# Designing a nanobody against a Chlamydiaceae HIT-like protein

The target is the HIT-like protein CPn_0488/CP_0266/CPj0488/CpB0508 from Chlamydiaceae.

Target sequence: MTVFKQIIDGLIDCEKVFENENFIAIKDRFPQAPVHLLIIPKKPIPRFQDIPGDEMILMAEAGKIVQELAAEFGIADGYRVVINNGAEGGQAVFHLHIHLLGGRPLGAIA

Starting nanobody, numbered sequentially rather than by an antibody scheme: DVQLQESGGGLVQAGGSLRLSCAASGSVSSFNRMGWWRQAPGKEREFVARIDKSGETYLADSVKGRFTISIDSAENTLALQMNRLKPEDTAVYYCFALLRRRYWGQGTQVTVSS

Predicted structure:
């Protein structure tokens, strides 16, 4: 059970900045930018590569959530969306999550 | 379920003021966030302002300096004080609250005449 599953199930109290039937969003505990949010599907999909084809519609919903949070956090004019896939891609928690980063000029991609 | 009801909309001349209120069926202090979005005819919804449980506020650049968002604990309402209104502020204003999910009000019309 990942920390994200524990938050979704209410086992860990964490301030959510967004929630609907399919997603939560929270602030990253170790922010890499002035705004660093995590958009997390409630369904426990381990990696982006593991999304079933018939559930790829979740990514369209996540994109809309990104746009709304970017507006609510004042970064709509410049942000980066990152999905790390697998350990070599920098994924540390194997529950799919989308990083939303902004609030300063962002550096090189890699 | 949380029920939200906006009030205080209406017609006002440019340069004028309005105060919107949002009444909630639950305690406003229990929500993680409350705020306002607006939608002008033929346009997509636009973020206006939010207030977090900590009391921290954020307002969109288009309204910063003119609008103020606050919680009235005694009235159990969210308020949006709108000053120096412009025709561009004409929209339906929707209150939202976040508890276990986002809840939305029905909206209140604000019309700013030139």
């Amino acid at each position: 059970m990942t920390v994200f599953k524990q938050i979704i199930d209410g086992l860990i109290d964490c301030e959510k900045v967004f929630e609907n039937e399919n997603f939560i969003a929270i602030k990253d505990r170790f922010p890499q930018a002035p705004v660093h949010l995590l958009i997390i599907p409630k369904k426990p999909i381990p990696r982006f590569q593991d999304i079933p084809g018939d559930e790829m519609i979740l990514m369209a919903e996540a994109g809309k959530i990104v746009q709304e949070l970017a507006a609510e956090f004042g970064i709509a004019d410049g942000y980066r969306v990152v999905i790390n896939n697998g350990a070599e891609g920098g994924q540390a928690v194997f529950h799919l999550h989308i990083h939303l980063l902004g609030g300063r000029p962002l550096g090189a991609i890699a | 379920d949380v029920q939200l009801q906006e009030s205080g909309g209406g017609l006002v001349q440019a340069g004028g003021s309005l105060r919107l209120s949002c009444a909630a069926s639950g305690s406003v202090s229990s929500f993680n966030r409350m705020g306002w979005w607006r939608q002008a005819p033929g346009k997509e919804r636009e973020f206006v302002a939010r207030i977090d449980k900590s009391g921290e506020t954020y307002l969109a650049d288009s309204v910063k300096g003119r609008f103020t968002i606050s919680i009235d604990s005694a009235e159990n309402t969210l308020a949006l004080q709108m000053n120096r209104l412009k025709p561009e502020d004409t929209a339906v204003y929707y209150c939202f609250a976040l508890l276990r999910r986002r809840y939305w009000g029905q909206g209140t019309q604000v019309t700013v005449s030139s």

All structures and binding effects described here come from computation, not from measurement.

## CDR1 and CDR3 along the target's strand

Round 1 makes the edit N32->S in the binder's CDR1, where the asparagine only grazes target E15 and K16. The edit is predicted to strengthen binding, so this design becomes the reference, the running best on which later edits are made. S32 forms a hydrogen bond to the backbone of target K16, perhaps because its short side chain places a hydroxyl at a suitable distance. Elsewhere, binder R50 gains packing against target E72, while binder R33 loses its hydrogen bond to target V17 and binder Y58 loses contact with target F73.

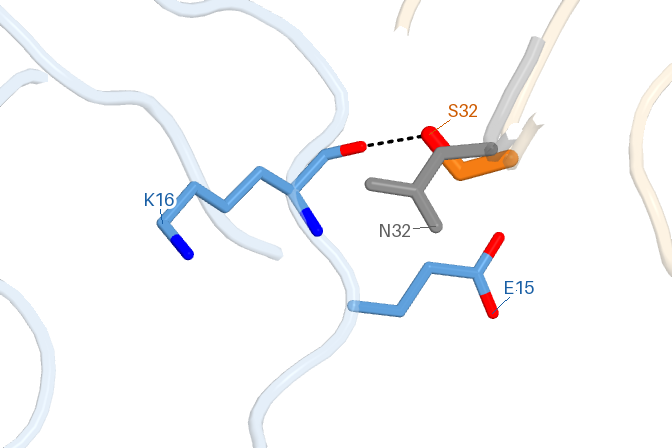
N32->S beside target E15 and K16, with the old side chain in gray, the new one in orange and target residues in blue. Only one of the repeated predictions is pictured each time, with dashes for its possible hydrogen bonds; the discussion ignores those that don't recur across predictions.

Round 2 combines Y58->L in CDR2 with L98->F, R100->S and R101->H in CDR3. Y58 rests on target E72 and G74, L98 lies against target V17 and F18, and both arginines skim target E19. The combination comes out ahead in the prediction, and all four edits are kept. F98 now spans target K16, V17 and F18, H101 settles against target E19, and L58 retains only target G74. Binder F96 picks up target E72, and R33 recovers its backbone hydrogen bond as S32 loses its own. A broad ring may cover the strand better than leucine, but this round cannot divide the credit.

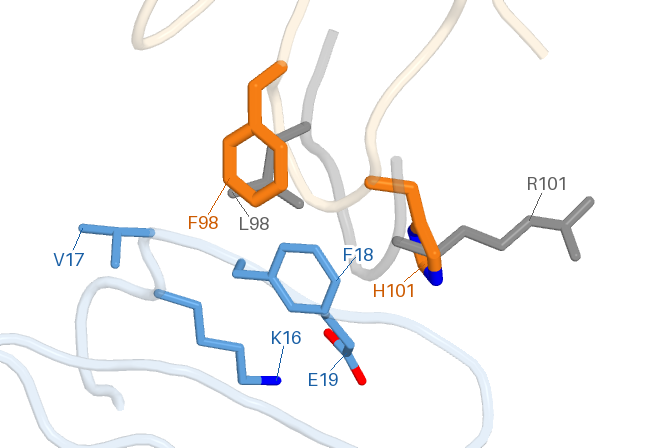
L98->F and R101->H alongside target K16, V17, F18 and E19.

Round 3 tries R33->K, R50->M, F96->M and F98->Y. R33 hydrogen-bonds to the backbone of target V17 and forms a salt bridge with target E72. R50 bonds to that glutamate's backbone, F96 leans on the same residue, and F98 covers target K16 through F18. The variant ranks far worse and is dropped. It cannot be placed reliably on the target, so there are no new contacts to read, though disturbing three partners of E72 at once is a plausible cause.

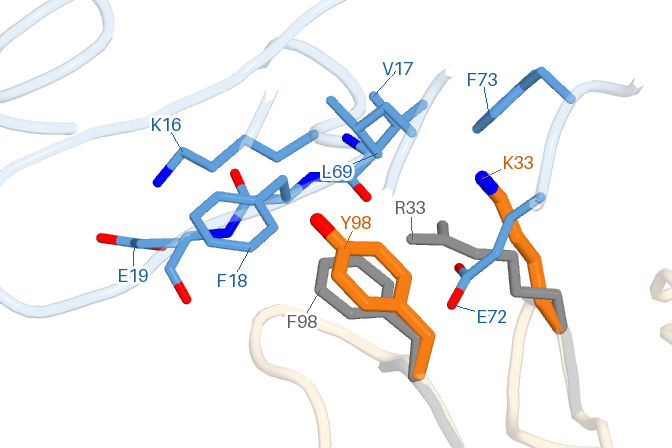
F98->Y and R33->K, overlaid on the earlier pose, near target K16 through E19, L69, E72 and F73.

## Around target E72 and G74

Round 4 makes L58->I in CDR2, where leucine sits against target G74, just past the helix. The result is expected to be a stronger binder and becomes the reference. I58 touches the same glycine, and binder R50 regains packing against target E72. Isoleucine branches closer to the backbone, which may suit the close approach a glycine allows, although the contacts at position 58 show no difference.

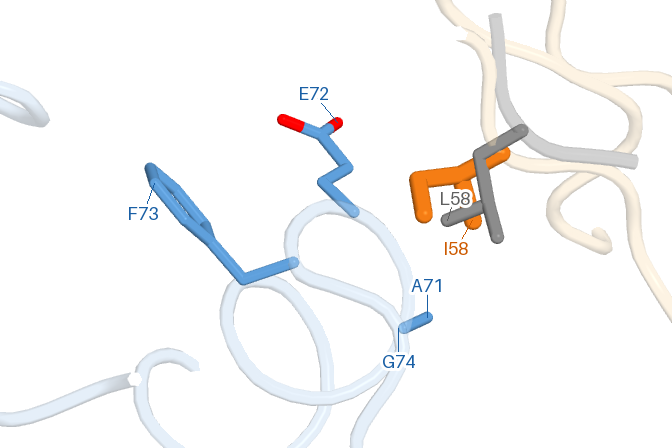
L58->I next to target A71, E72, F73 and G74.

In round 5, F96->I replaces the CDR3 ring that leans on target E72. This design underperforms in silico by a wide margin, so F96 stays. Isoleucine hardly reaches the glutamate, and new contacts from binder I58 to target F73 and binder R102 to target F18 do not compensate. The ring probably supplies the reach and flat surface needed to cover the glutamate's carbon chain.

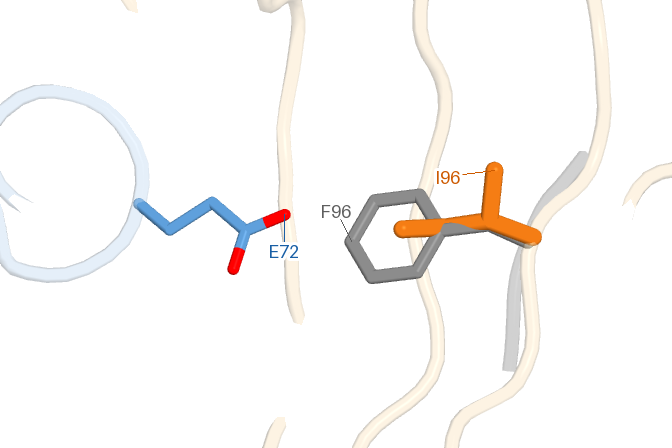
F96->I beside target E72.

## The strand and the neighboring helix end

Round 6 tests H101->K, at a CDR3 histidine that rests on target E19. The prediction is essentially unchanged, and the reference keeps H101. Lysine makes only glancing contact with E19 and forms no salt bridge, which suggests that an opposite charge nearby adds little unless the groups actually pair.

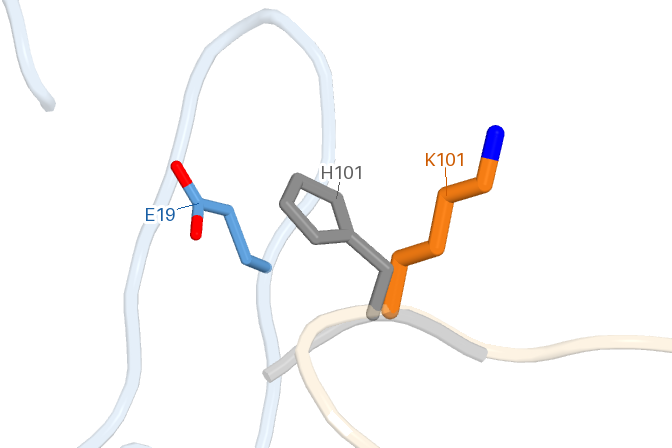
H101->K beside target E19.

Round 7 makes R33->T in CDR1. The arginine links two parts of the target, the V17 backbone in the strand and E72 in the helix. The edit is predicted to weaken binding greatly and is discarded. No dependable binding arrangement emerges. Threonine can form hydrogen bonds, but it is uncharged and probably too short to join these sites.

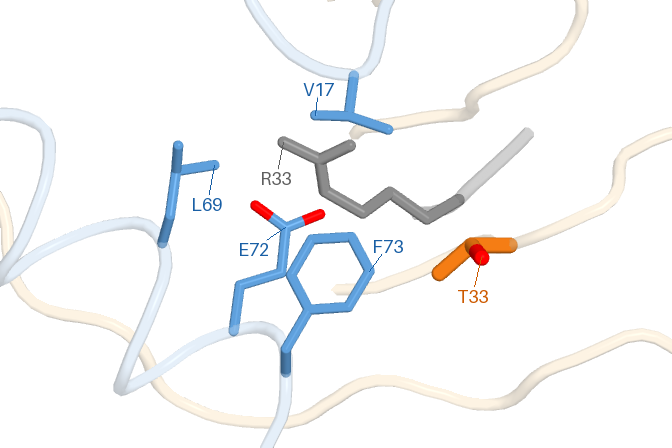
R33->T among target V17, L69, E72 and F73.

With I58->Y, round 8 puts the starting tyrosine in place of the isoleucine touching target G74. The variant comes out far behind in the prediction, and I58 remains. Its position on the target is uncertain. Tyrosine did fit here in the starting design, so bulk alone is no explanation; the intervening edits may have changed how well the interface accommodates a ring.

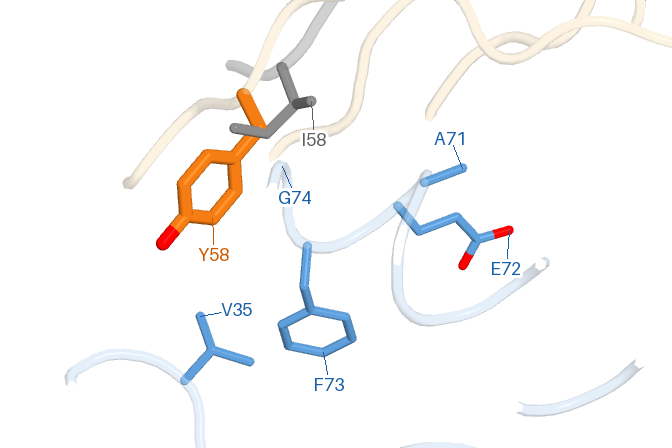
I58->Y with target V35 and A71 through G74.

Round 9 brings together R33->L, I58->L, F96->V and F98->H. In the reference, R33 bridges target V17 and E72, I58 meets target G74, F96 covers target E72, and F98 lies along target K16 through F18. This is expected to be a much weaker binder, and none of the edits is kept. The modelled complex is too uncertain to interpret. Leucine cannot reproduce arginine's polar bonds, but any of the four changes could contribute.

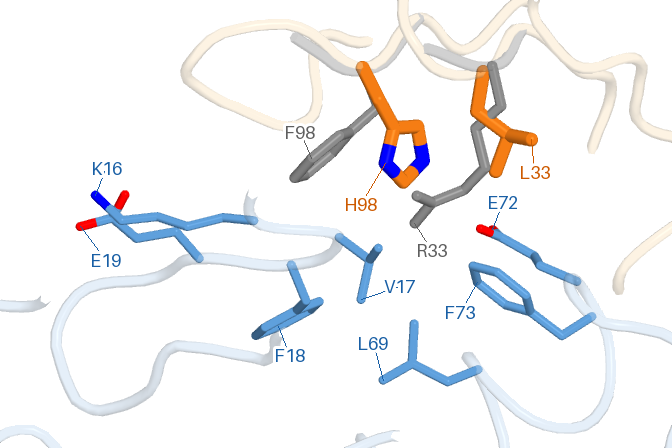
F98->H and R33->L, superimposed on the earlier pose, with target K16 through E19, L69, E72 and F73.

Round 10 tries R33->Y, again replacing the binder's link between the target's V17 backbone and E72. It ranks far worse, with no trustworthy placement, and R33 is retained. Tyrosine offers more length than threonine, yet it too falls short. The likely need is for arginine's positive charge and several hydrogen bond donors at the end of a long chain.

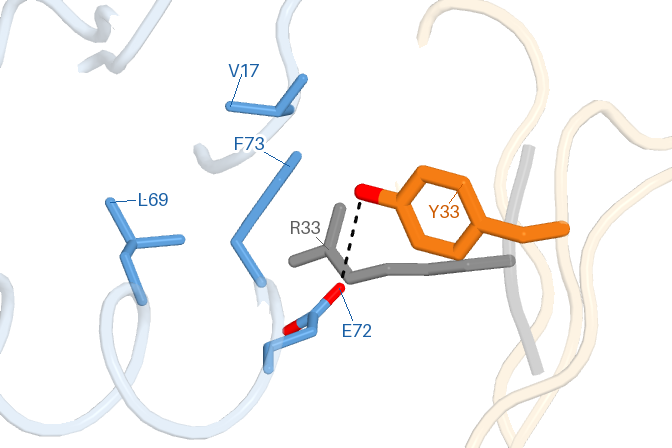
R33->Y among target V17, L69, E72 and F73.

Round 11 applies F98->L, swapping the ring over target K16, V17 and F18 for the original leucine. The reversal heavily underperforms in silico, so F98 stays. No well-defined complex is predicted. Leucine was compatible with the starting interface, but this isolated edit suggests that the current reference depends on phenylalanine's wider coverage of the strand.

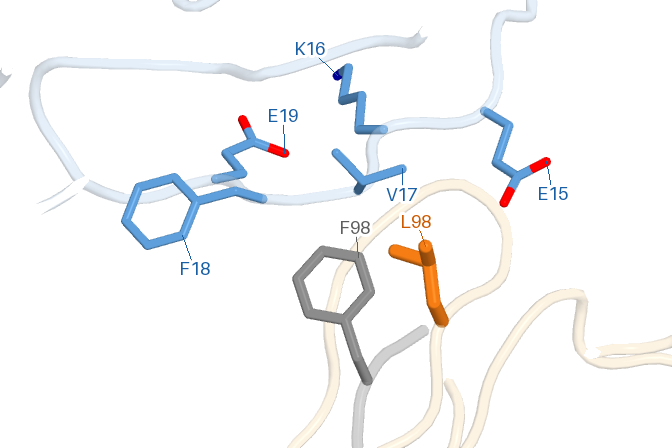
F98->L alongside target E15 through E19.

In round 12, S100->N alters a CDR3 serine that only brushes target F18 and E19. The two designs rank about level, and S100 is kept. Asparagine adds a hydrogen bond to the backbone of target K16. That bond may simply replace one to water, leaving little net gain.

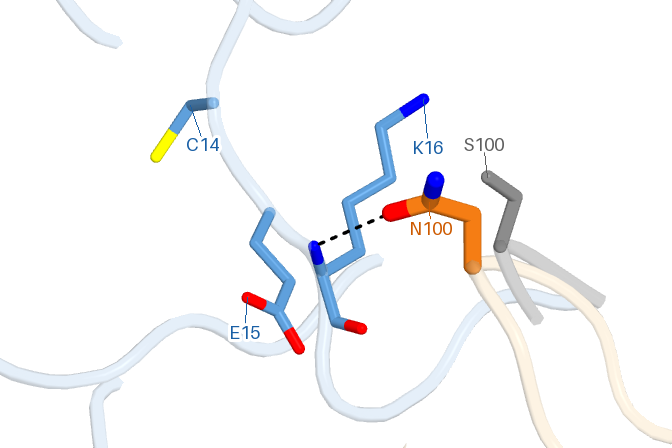
S100->N near target C14, E15 and K16.

## The acidic helix and its surroundings

Round 13 makes R102->K in CDR3. The arginine lies against target E68 and forms salt bridges with both E68 and E72. The lysine version outperforms in silico and becomes the reference. K102 preserves both salt bridges but gives up the packing on E68, and binder R50 loses its packing against target E72. These contacts do not explain the gain, though a compact charged tip might sit more easily between the glutamates.

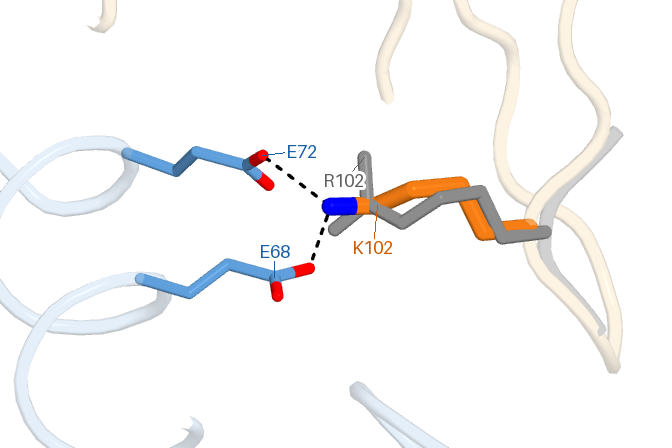
R102->K with target E68 and E72.

Round 14 combines R33->V, I58->R, S100->N and K102->R. R33 engages target V17, E72 and now F73, while I58 touches target G74, S100 skims target E19, and K102 pairs with target E68 and E72. Together the edits are predicted to weaken binding sharply, and the reference stands. The variant has no reliable docked position. Losing R33 is a reasonable suspect given rounds 7 and 10, but its effect is not isolated here.

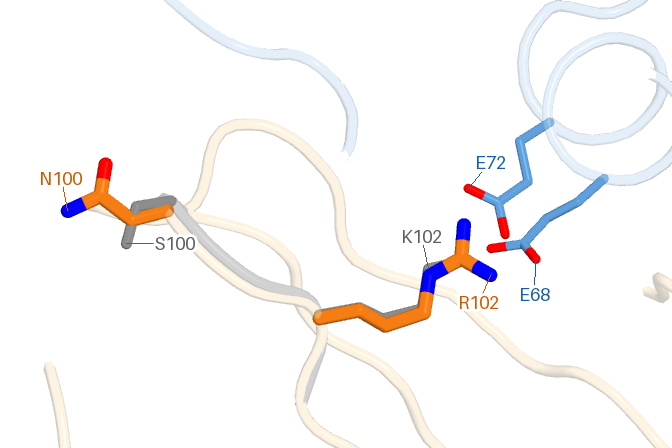
K102->R and S100->N, laid over the earlier pose, with target E68 and E72.

Round 15 introduces R50->N, F96->N, F98->L and S100->E. R50 bonds to the backbone of target E72, F96 rests on that residue, F98 covers target K16 through F18, and S100 lies at the edge of target E19. The design falls far behind in the prediction and is set aside, its binding geometry unresolved. F98->L was already costly alone, and removing a second ring or adding negative charge near E19 could compound the damage.

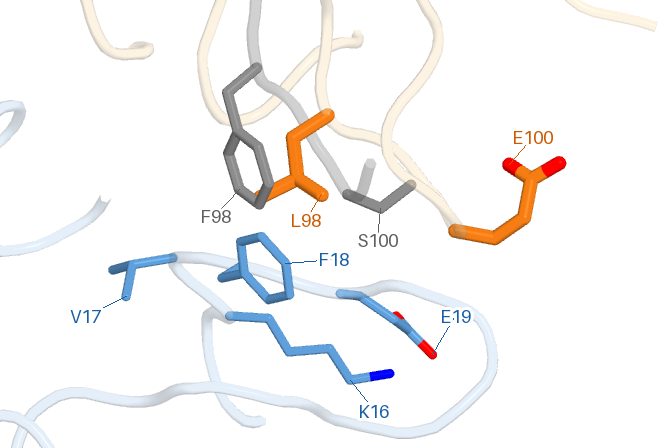
F98->L and S100->E beside target K16, V17, F18 and E19.

## CDR3 over the strand, and the flanking loops

Round 16 tests F98->I by itself, at the ring covering target K16, V17 and F18. The variant is expected to be a far weaker binder and is not adopted. The nanobody shifts, leaving I98 against target E15 and V17. Binder R33 abandons target V17 and E72 for a salt bridge with target E15, ending up near the like charge of target K27. Binder S32 also bonds to E15, while R50 loses its hold on the target's E72 backbone. The ring therefore seems to help align the whole interface, which hydrophobicity alone does not achieve.

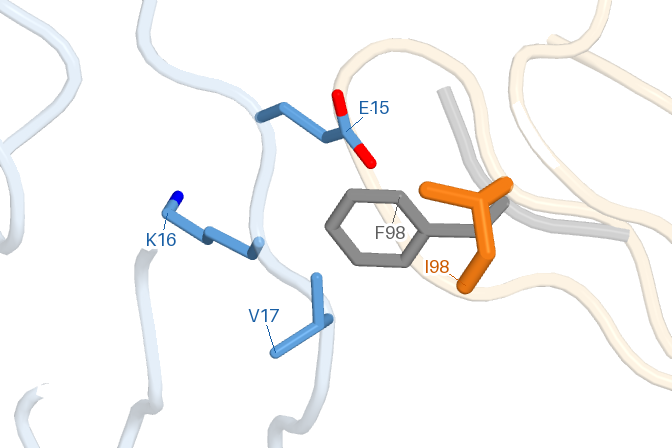
F98->I, with the earlier binder overlaid on the new pose, near target E15, K16 and V17.

Round 17 makes S32->A, I58->Y, F98->W and S100->D. The serines lightly touch target E15 and E19, respectively, I58 sits on target G74, and F98 spans target K16 through F18. This set ranks much worse and is rejected, with no credible complex to inspect. Tryptophan might be too large, but I58->Y was damaging on its own, so the round cannot establish that.

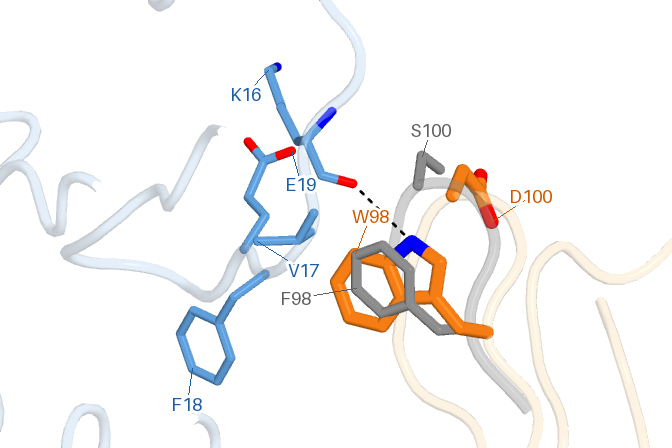
F98->W and S100->D alongside target K16 through E19.

Round 18 groups R50->K, I58->F, F98->S and L99->H. R50 bonds to the target's E72 backbone, I58 meets target G74, and F98 covers target K16 through F18, whereas L99 has no consistent target partner. The variant underperforms badly in silico, leaving the reference unchanged. How it would sit on the target is unclear. Trading the ring at 98 for a small polar group probably hurts, although the other edits may share the blame.

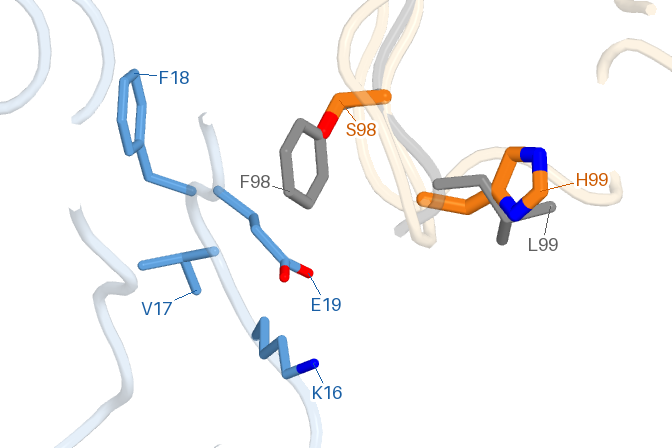
F98->S and L99->H, placed on the earlier pose, with target K16 through E19.

## The interface as a whole

The best design is the reference from round 13, which ranks far better than the start and has a confidently predicted interface. It carries N32->S, Y58->I, L98->F, R100->S, R101->H and R102->K.

Final sequence: DVQLQESGGGLVQAGGSLRLSCAASGSVSSFSRMGWWRQAPGKEREFVARIDKSGETILADSVKGRFTISIDSAENTLALQMNRLKPEDTAVYYCFAFLSHKYWGQGTQVTVSS

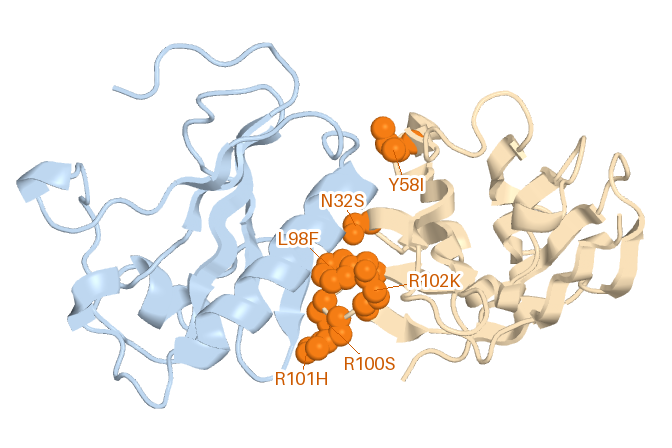
The final complex, with the target in pale blue, the binder in pale orange and side chains that differ from the start as orange spheres.

The predictions favor a binder that surrounds target E72 while covering the adjacent strand. Binder position 33 calls for arginine, which ties that glutamate to the target's V17 backbone. At binder position 102, lysine is preferred to arginine for pairing with target E68 and E72. Binder R50 holds the E72 backbone, though it was never edited alone. The framework adds contacts that no round tested: W37 with target E68 and E72, F47 with target A71 and E72, and a salt bridge from E44 to target K64.

For packing, the predictions favor particular shapes: phenylalanine at binder position 96 against target E72, phenylalanine at 98 across target K16 through F18, and isoleucine at 58 against target G74. Serine is preferred to asparagine at binder position 32. Positions 100 and 101 look more forgiving, accepting asparagine and lysine, respectively, without predicted benefit.

The edits to avoid, according to the predictions, are replacing R33, exchanging either phenylalanine for a branched aliphatic residue, and returning tyrosine to position 58 in this refined interface.